A histidine lies in a surface loop of the target, an FkbM family methyltransferase from Frankiaceae, with hydrophobic strand residues to one side and a charged loop to the other. The binder designed against this site was a nanobody. The structures and binding effects described here were a model's predictions, not measurements.

Target: MALTSSLAERIPDKVFASAIAYAHRRFEPILSQVRMFVDPHQTAVDVGAWYGPWTYWLSRVARSVVTVEANPELADFVARTAPSNVTVVPKAASDTAGTARLWLPPGGRGTEGRASLLRPTGRDAAGASAAEGRTVDVETIRLDSLDLRDVGLIKVDVEGHELAVLRGAEGLVRRFRPVLVVEVEDARSPAADTLDLLASWGYEGTFHLDGVWHRLEGFDLVGHQRGMEAVAQHGYLRAVAEGTGDSYVNTIVFRPRAARI

Starting nanobody: QVQLQESGGGLVQAGGSLRLSCAASERIFSYYYMGWFRQAPGREREFLAQIDRRGYLEYYAESVKDRTTISRDNAKNTVYLEMNNLNADDTGIYFCAAARLPGPRTTESYDYWGQGTQVTVSS

A model of the two together, with the target as the first chain:
């Protein structure tokens, strides 16, 4: 663990970006199928990019990518490593424009996300880690304020803040009817709140589980997630190594419901 | 359904600090956005701060952002407010509030309220 973390910190940024992009496809197998959801003539939006695995794959298939990442160090990392068709917005997507403080978990400067790949990600572990984090001032924006055009896909994965991001994107969603790829994690934010909002916009969901696409309708997502709690508590690299990425559902692909013609 | 109880109010000297706590009685506390408001005598209830469900973003009223900190401990079902450099204008009843959904940070956006705790700043 310590030796692996030290080696990760010494890898050149572009090499690390590629490595994490390929490893992340194992963790989220949906990334290997991104061409099914992306129109090559349209813009894709990656909200909550982290080290940019979604940005990496979207940039190879979309006309352009707009990456919205609130953590200044991660936003800078993506800006340094991404292709020329990627624009990075170093701001927090939310339901209102303004200023806020972004909480950052404990870790090393500039590499704290890399080190976290080895640590357990359990919830309710006494809450001690919250006291050890720090905050940074960030600008918040609504995605609607970015004057984006021809948006075909929006990915949202922001640590339980997804509902606010979606509310700030209502104009884009109604105008462009993009595919929405949303992390729905009931332990972080009630799944029903996100599902109800998207249903009210006329969207329906699908997900990938054990190599097969399923309709979200009729699936007990919350029951599944509670039954798989041990998997959700694994660190990133452990989950990739054990091959548990496709056995846990928290990424849902939402599309406009087809008209019943 | 959610019961909220503030504590830590009382008399504080000007230039001092306050540290308020708000305990929730419900186990699903982590599903709520938590906010702090205050009401000075003869005035409307004023937003001070809000913290997201997992503490991702913290929002502050512009008038107090430089001297105010909101935090939460979901394992203890508690939200905190710390405010420094108090003056007489900070005298009032301080309320903890909880919201199920994101929205404008006004009194109408919050579903549950504590009874309030009095803070009096002496000059």
């Amino acid at each position: 663990m310590a030796l692996t973390s030290s080696l990760a910190e010494r890898i050149p940024d572009k090499v690390f970006a590629s490595a994490i992009a390929y490893a992340h496809r194992r963790f989220e197998p949906i990334l290997s199928q991104v061409r099914m959801f992306v129109d090559p003539h349209q813009t894709a939006v990656d909200v909550g990019a982290w080290y940019g695995p979604w940005t990496y794959w979207l940039s190879r298939v979309a006309r352009s990518v707009v990456t919205v990442e609130a953590n200044p160090e991660l936003a800078d990392f993506v800006a340094r490593t991404a292709p020329s068709n990627v624009t990075v917005v170093p701001k927090a997507a939310s339901d209102t424009a303004g200023t806020a403080r972004l909480w950052l978990p404990p870790g090393g400067r500039g590499t704290e996300g890399r080190a976290s790949l080895l640590r357990p990600t359990g919830r309710d572990a006494a809450g001690a880690s919250a006291a050890e984090g720090r905050t940074v001032d960030v600008e918040t924006i609504r995605l609607d304020s970015l004057d984006l055009r021809d948006v075909g896909l929006i990915k949202v994965d922001v640590e339980g803040h997804e509902l606010a991001v979606l509310r700030g994107a209502e104009g884009l969603v109604r105008r462009f009817r993009p595919v929405l790829v949303v992390e729905v994690e009931d332990a972080r934010s009630p799944a029903a709140d996100t599902l109800d909002l998207l249903a009210s916009w006329g969207y329906e969901g699908t997900f990938h589980l054990d190599g097969v696409w399923h309709r979200l309708e009729g699936f007990d997502l919350v029951g599944h997630q509670r039954g798989m709690e041990a998997v959700a508590q694994h660190g990133y690299l452990r989950a990739v190594a054990e091959g548990t990425g496709d056995s846990y559902v928290n990424t849902i692909v939402f599309r406009p419901r087809a008209a019943r013609i | 359904q959610v019961q909220l109880q503030e504590s830590g109010g009382g008399l504080v000297q000007a230039g001092g600090s306050l540290r308020l706590s708000c305990a929730a009685s419900e186990r699903i506390f982590s599903y709520y956005y938590m906010g702090w408001f205050r009401q000075a005598p003869g005035r409307e209830r004023e937003f001070l701060a809000q913290i997201d469900r997992r503490g991702y973003l913290e929002y502050y009223a512009e008038s107090v952002k430089d001297r105010t900190t909101i935090s939460r401990d979901n394992a203890k079902n508690t939200v905190y407010l710390e405010m420094n450099n108090l003056n007489a204008d900070d005298t009032g009843i301080y309320f903890c509030a909880a919201a199920r959904l994101p929205g404008p940070r006004t009194t109408e956006s919050y579903d549950y309220w504590g009874q309030g705790t009095q803070v009096t700043v002496s000059s």

Residues are numbered sequentially along each chain, not by an antibody scheme. Initially, the nanobody's CDR2 lay against that histidine, H161, and the target strand from A100 to W103. CDR1 met the target's D186–P190 loop, and CDR3 reached L163, A164 and D193. Each step modified the working design, the best so far.

The first step, Y56->R in CDR2, was predicted to be very harmful. The tyrosine had rested against target L102, V158 and H161, its backbone hydrogen-bonded to W103. The variant could not be placed reliably, perhaps because a flexible, charged side chain suited this largely nonpolar patch poorly.

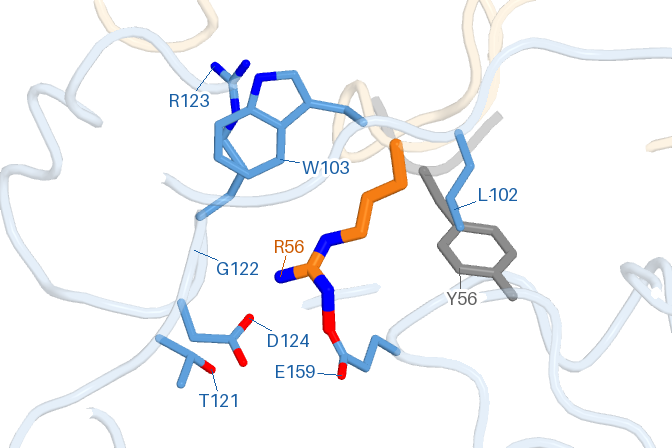
Y56->R near target L102, W103 and E159, with the old side chain gray, the new one orange and target residues blue. Dashes in these pictures mark polar contacts in a single prediction; a bond that most other predictions lack is treated as absent in the text.

With P102->L in CDR3, the modelled interface deteriorated sharply. The proline had touched the target's helical L163 and A164, and no dependable complex emerged with leucine. Both side chains are nonpolar, so the old contacts did not readily explain the loss.

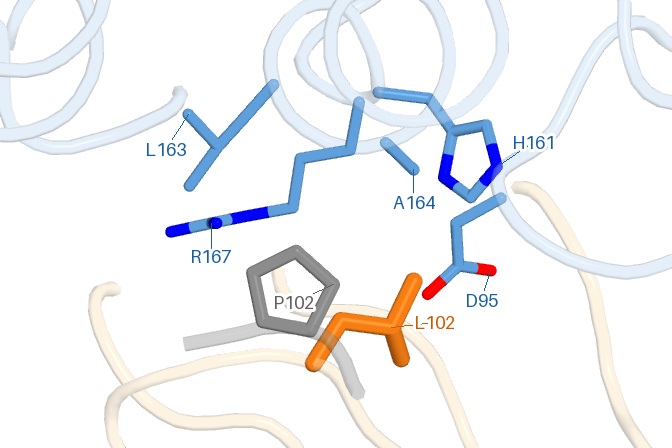
P102->L beside target L163, A164 and R167.

Combining Y31->F, E58->S, L101->R and R105->A gave a variant that badly underperformed in silico. Binder Y31 had hydrogen-bonded to target D186, and binder R105 to T96, bonds that the new side chains could not make. Binder E58 and L101 had lain against target R101 and D193, respectively. The binding mode became uncertain, and no single substitution could be blamed.

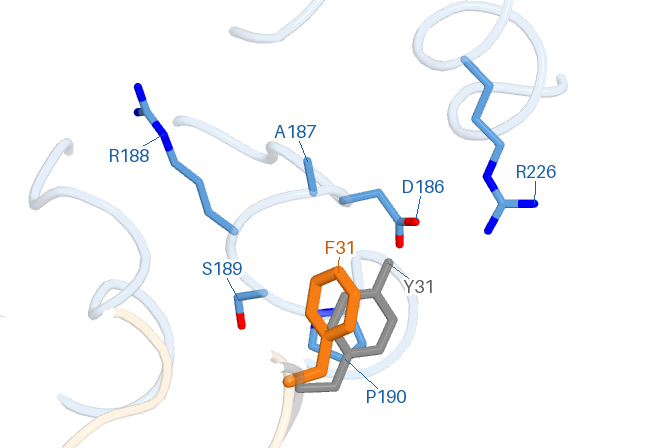
Y31->F, laid onto the working design's pose, near target D186, P190 and R226.

L57->N in CDR2 was predicted to destabilize the complex greatly. The leucine had nestled among target A92, A100, L102 and H161. Asparagine is similar in size but polar, and burying its amide was probably costly; no convincing arrangement was found.

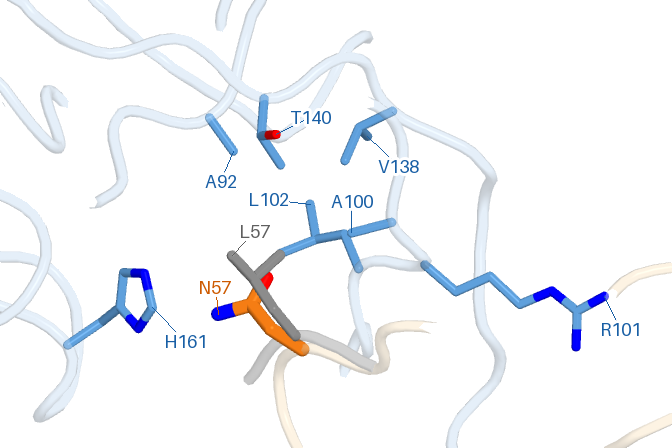
L57->N, laid onto the working design's pose, among target A92, A100, L102 and H161.

Next came R53->F, R54->W, E58->W and Y59->S, together predicted to be highly damaging. They removed binder R53's salt bridge to target D193 and binder Y59's ring from target A100, while adding bulky aromatics to CDR2. Lost contacts or crowding could have left the model unable to settle on a complex.

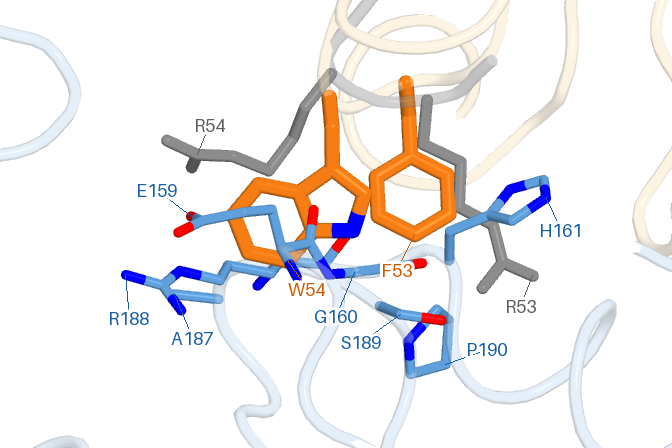
R54->W and R53->F, laid onto the working design's pose, near target E159, R188 and S189.

L57->H also underperformed by a wide margin in silico, with no trustworthy placement. Like asparagine, histidine brought polar atoms to the hollow by target A92 and L102, supporting the inference that it favored an aliphatic side chain.

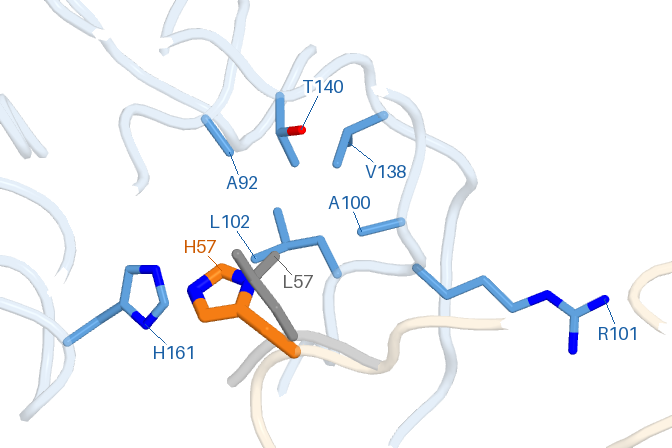
L57->H, laid onto the working design's pose, facing target A92, A100 and L102.

Y31->H in CDR1 was predicted to be harmless, though no improvement. Histidine kept the contact with target P190 but lost the tyrosine's hydrogen bonding to D186, which therefore seemed dispensable. The starting sequence remained the working design.

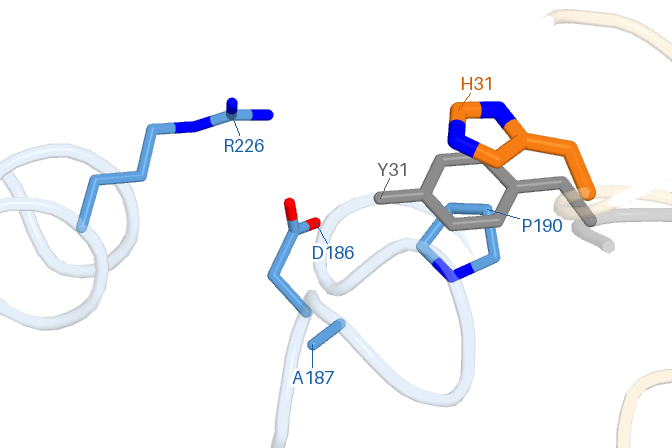
Y31->H near target D186 and P190.

Under Y31->I, G55->L, E58->Q and G103->K, the modelled interface deteriorated severely and lost any well-defined geometry. Binder G55 had grazed target W103, and binder G103 had made a backbone hydrogen bond to D95. Glycine permits tight turns and close approaches, but the four effects could not be separated.

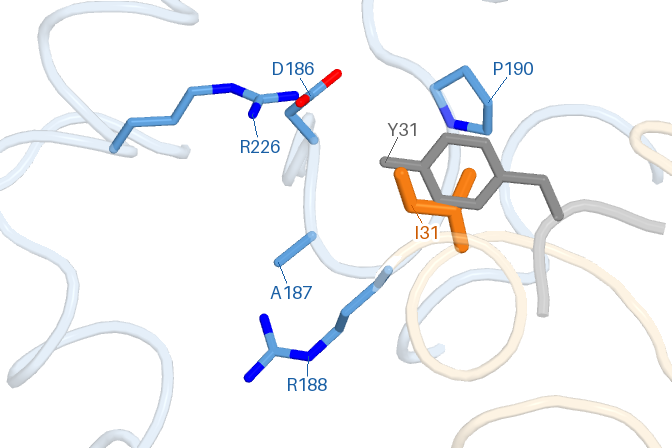
Y31->I near target D186, P190 and R226.

E58->S alone was predicted to stabilize the complex and entered the working design. Serine preserved the backbone-to-backbone hydrogen bond with target R101 while giving up glutamate's packing against it. The backbone apparently mattered more, although the contacts did not show why serine was better. A helpful substitution had thus been hidden in the third step.

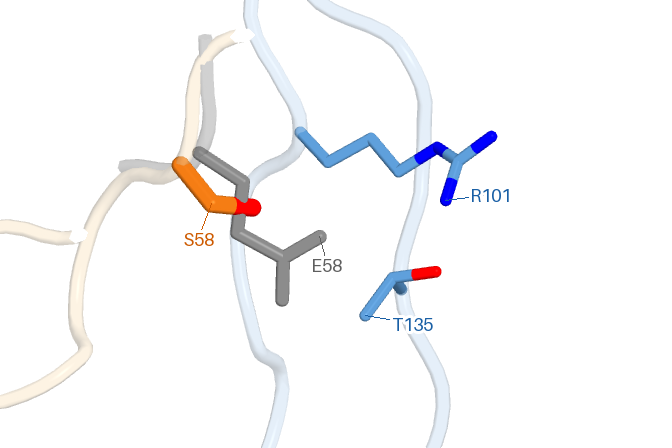
E58->S beside target R101 and T135.

The set F29->S, R54->S, G103->R and P104->S outperformed the working design in silico and was carried forward. Binder R54 had formed a salt bridge with target D124 but also sat close to the like-charged R188. Serine instead hydrogen-bonded to the target's E159 backbone, so relief of repulsion may have contributed. In CDR1, S29 brushed target A187 and R188, and S30 settled against R188. CDR3 lost its contacts with D95, L163 and A164, its new R103 and S104 finding no steady partner.

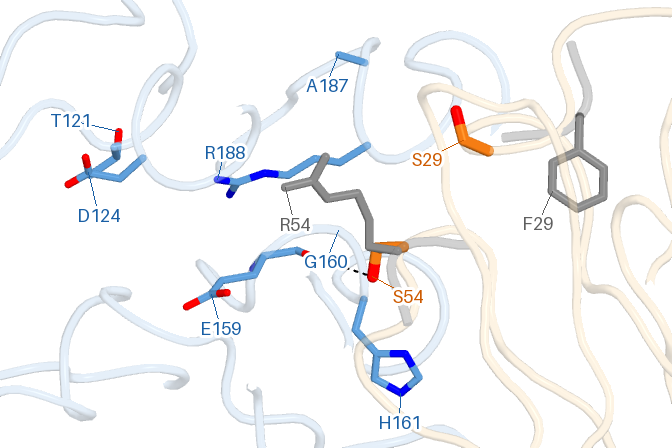
R54->S and F29->S near target D124, E159 and R188.

S30->N, L57->F, S58->G and T107->S were jointly predicted to be very harmful, and the nanobody's position became unreliable. Phenylalanine may have overfilled the space that binder L57 occupied between target A92 and L102. Glycine may also have loosened the backbone paired with target R101.

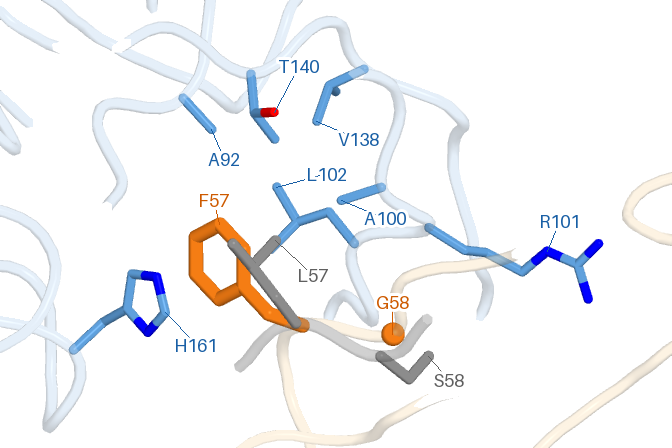
L57->F and S58->G near target A92, R101 and L102.

The modelled interface deteriorated drastically with S54->K, G55->L, Y56->F and Y59->I, which yielded no credible complex. Lysine restored a positive charge near target R188, and the binder lost Y56's hydroxyl and the Y59 ring over target A100. Any of these, or the bulk added at position 55, might have been responsible.

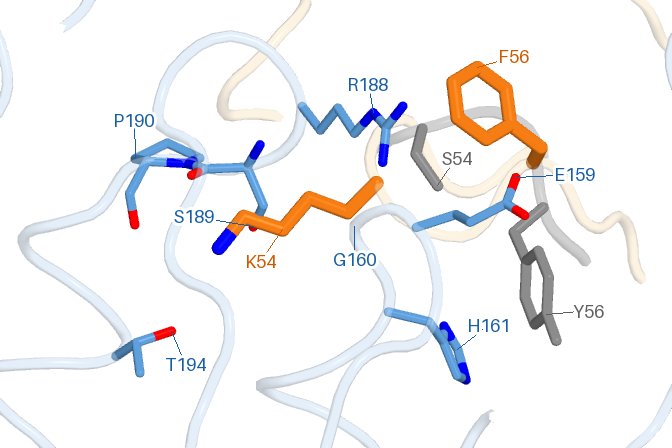
Y56->F and S54->K, laid onto the working design's pose, near target E159, H161 and R188.

Together, R53->G, P102->R, R105->E and D111->V were predicted to be helpful, and all were kept. Position 53 surrendered its salt bridge to target D193 and its contacts with S189 and P190. Meanwhile, binder L101 gained packing on P190 and a backbone hydrogen bond to target R167, and binder D52 drew against H161. Removing the long arginine may have let the loops settle closer. The gain came despite the new binder R102 lying near the like-charged R167; positions 105 and 111 made no lasting contact.

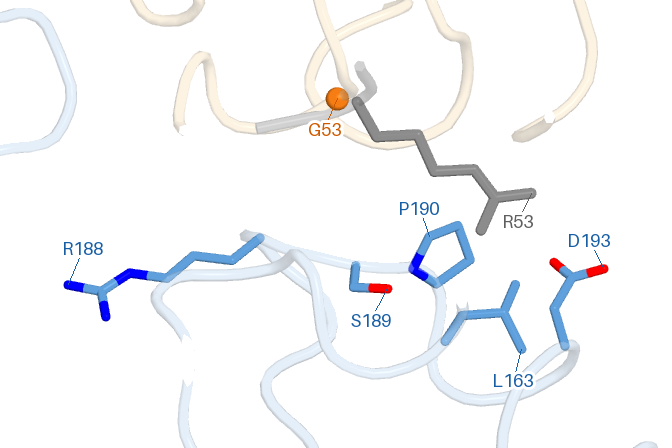
R53->G near target R188, P190 and D193.

A variant carrying S30->K, Y56->M, L101->Q and R102->T fell far behind in silico. Binder K30 lost serine's hydrogen bond to the target's D186 backbone. Binder M56 kept the backbone bond to target W103 but no longer reached V158 or H161, and binder Q101 lost leucine's packing on L163, P190 and D193. Binder L57 also slipped from A92 and A100. The lost packing plausibly outweighed any relief from removing the charge near target R167.

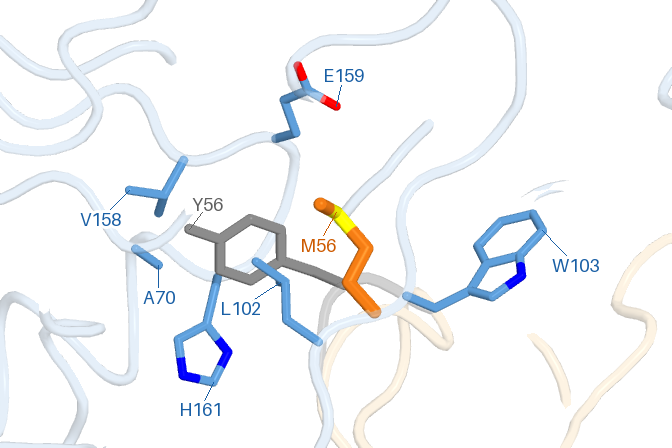
Y56->M among target L102, W103, V158 and H161.

S30->N by itself left the modelled interface about as good as before, and serine stayed. Hydrogen bonding shifted from the target's D186 backbone to that of A187 and R188, suggesting that either small polar residue could serve this loop.

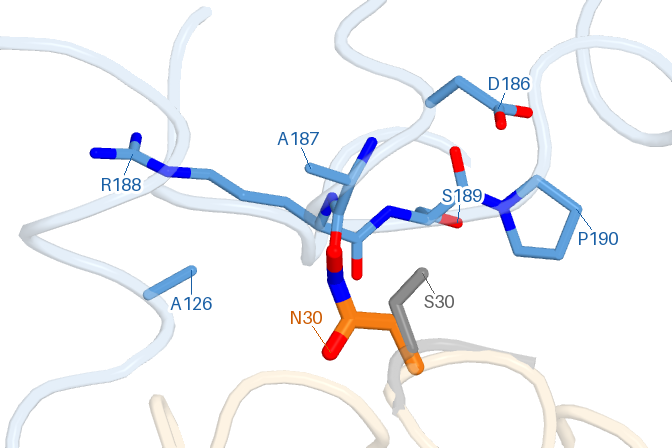
S30->N beside target D186, A187 and R188.

Y59->T was predicted to destabilize the complex severely. The tyrosine had covered target A100, and with threonine no reliable pose remained. A short, branched side chain probably could not replace the ring's broad surface, consistent with the poor showing of the sets containing serine or isoleucine here.

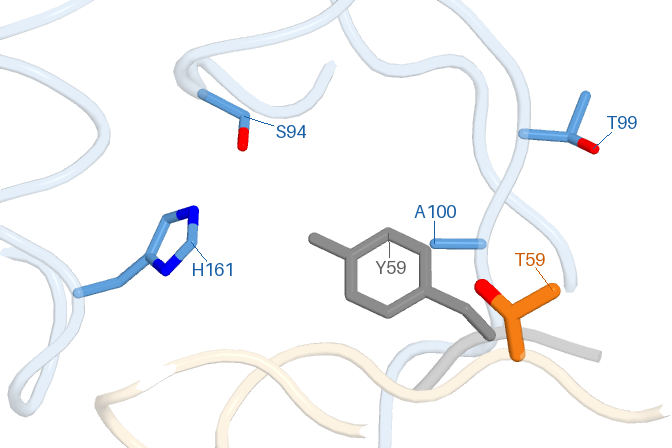
Y59->T near target S94, T99 and A100.

The best design overall carried F29->S, R53->G, R54->S, E58->S, P102->R, G103->R, P104->S, R105->E and D111->V. It far outperformed the starting nanobody in silico, although its predicted interface was only moderately confident.

Final nanobody: QVQLQESGGGLVQAGGSLRLSCAASERISSYYYMGWFRQAPGREREFLAQIDGSGYLSYYAESVKDRTTISRDNAKNTVYLEMNNLNADDTGIYFCAAARLRRSETTESYVYWGQGTQVTVSS

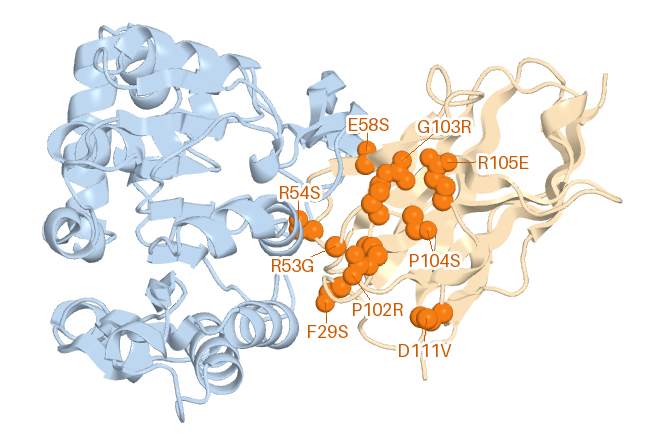
The final complex, with the target pale blue, the binder pale orange and side chains that differ from the start as orange spheres.

The predictions favored a binder anchored by CDR2: tyrosine at 56 against target L102, V158 and H161, leucine at 57 beside A92, and tyrosine at 59 over A100. Around this core, binder D52 hydrogen-bonded to H161, and the backbones of positions 56 and 58 paired with target W103 and R101, with serine preferred to glutamate at 58. In CDR3, binder R100 held a salt bridge to D193, and binder L101 lay across L163 and P190, though neither was tested alone.

Near target R188, the predictions favored small, uncharged residues at binder positions 53 and 54, on the evidence of combined substitutions. They accepted serine or asparagine at 30 and tyrosine or histidine at 31. They disfavored arginine at 56, polar residues at 57, threonine at 59 and, in the starting context, leucine at binder position 102. Bulk at 55 or 57 was suspect but never isolated.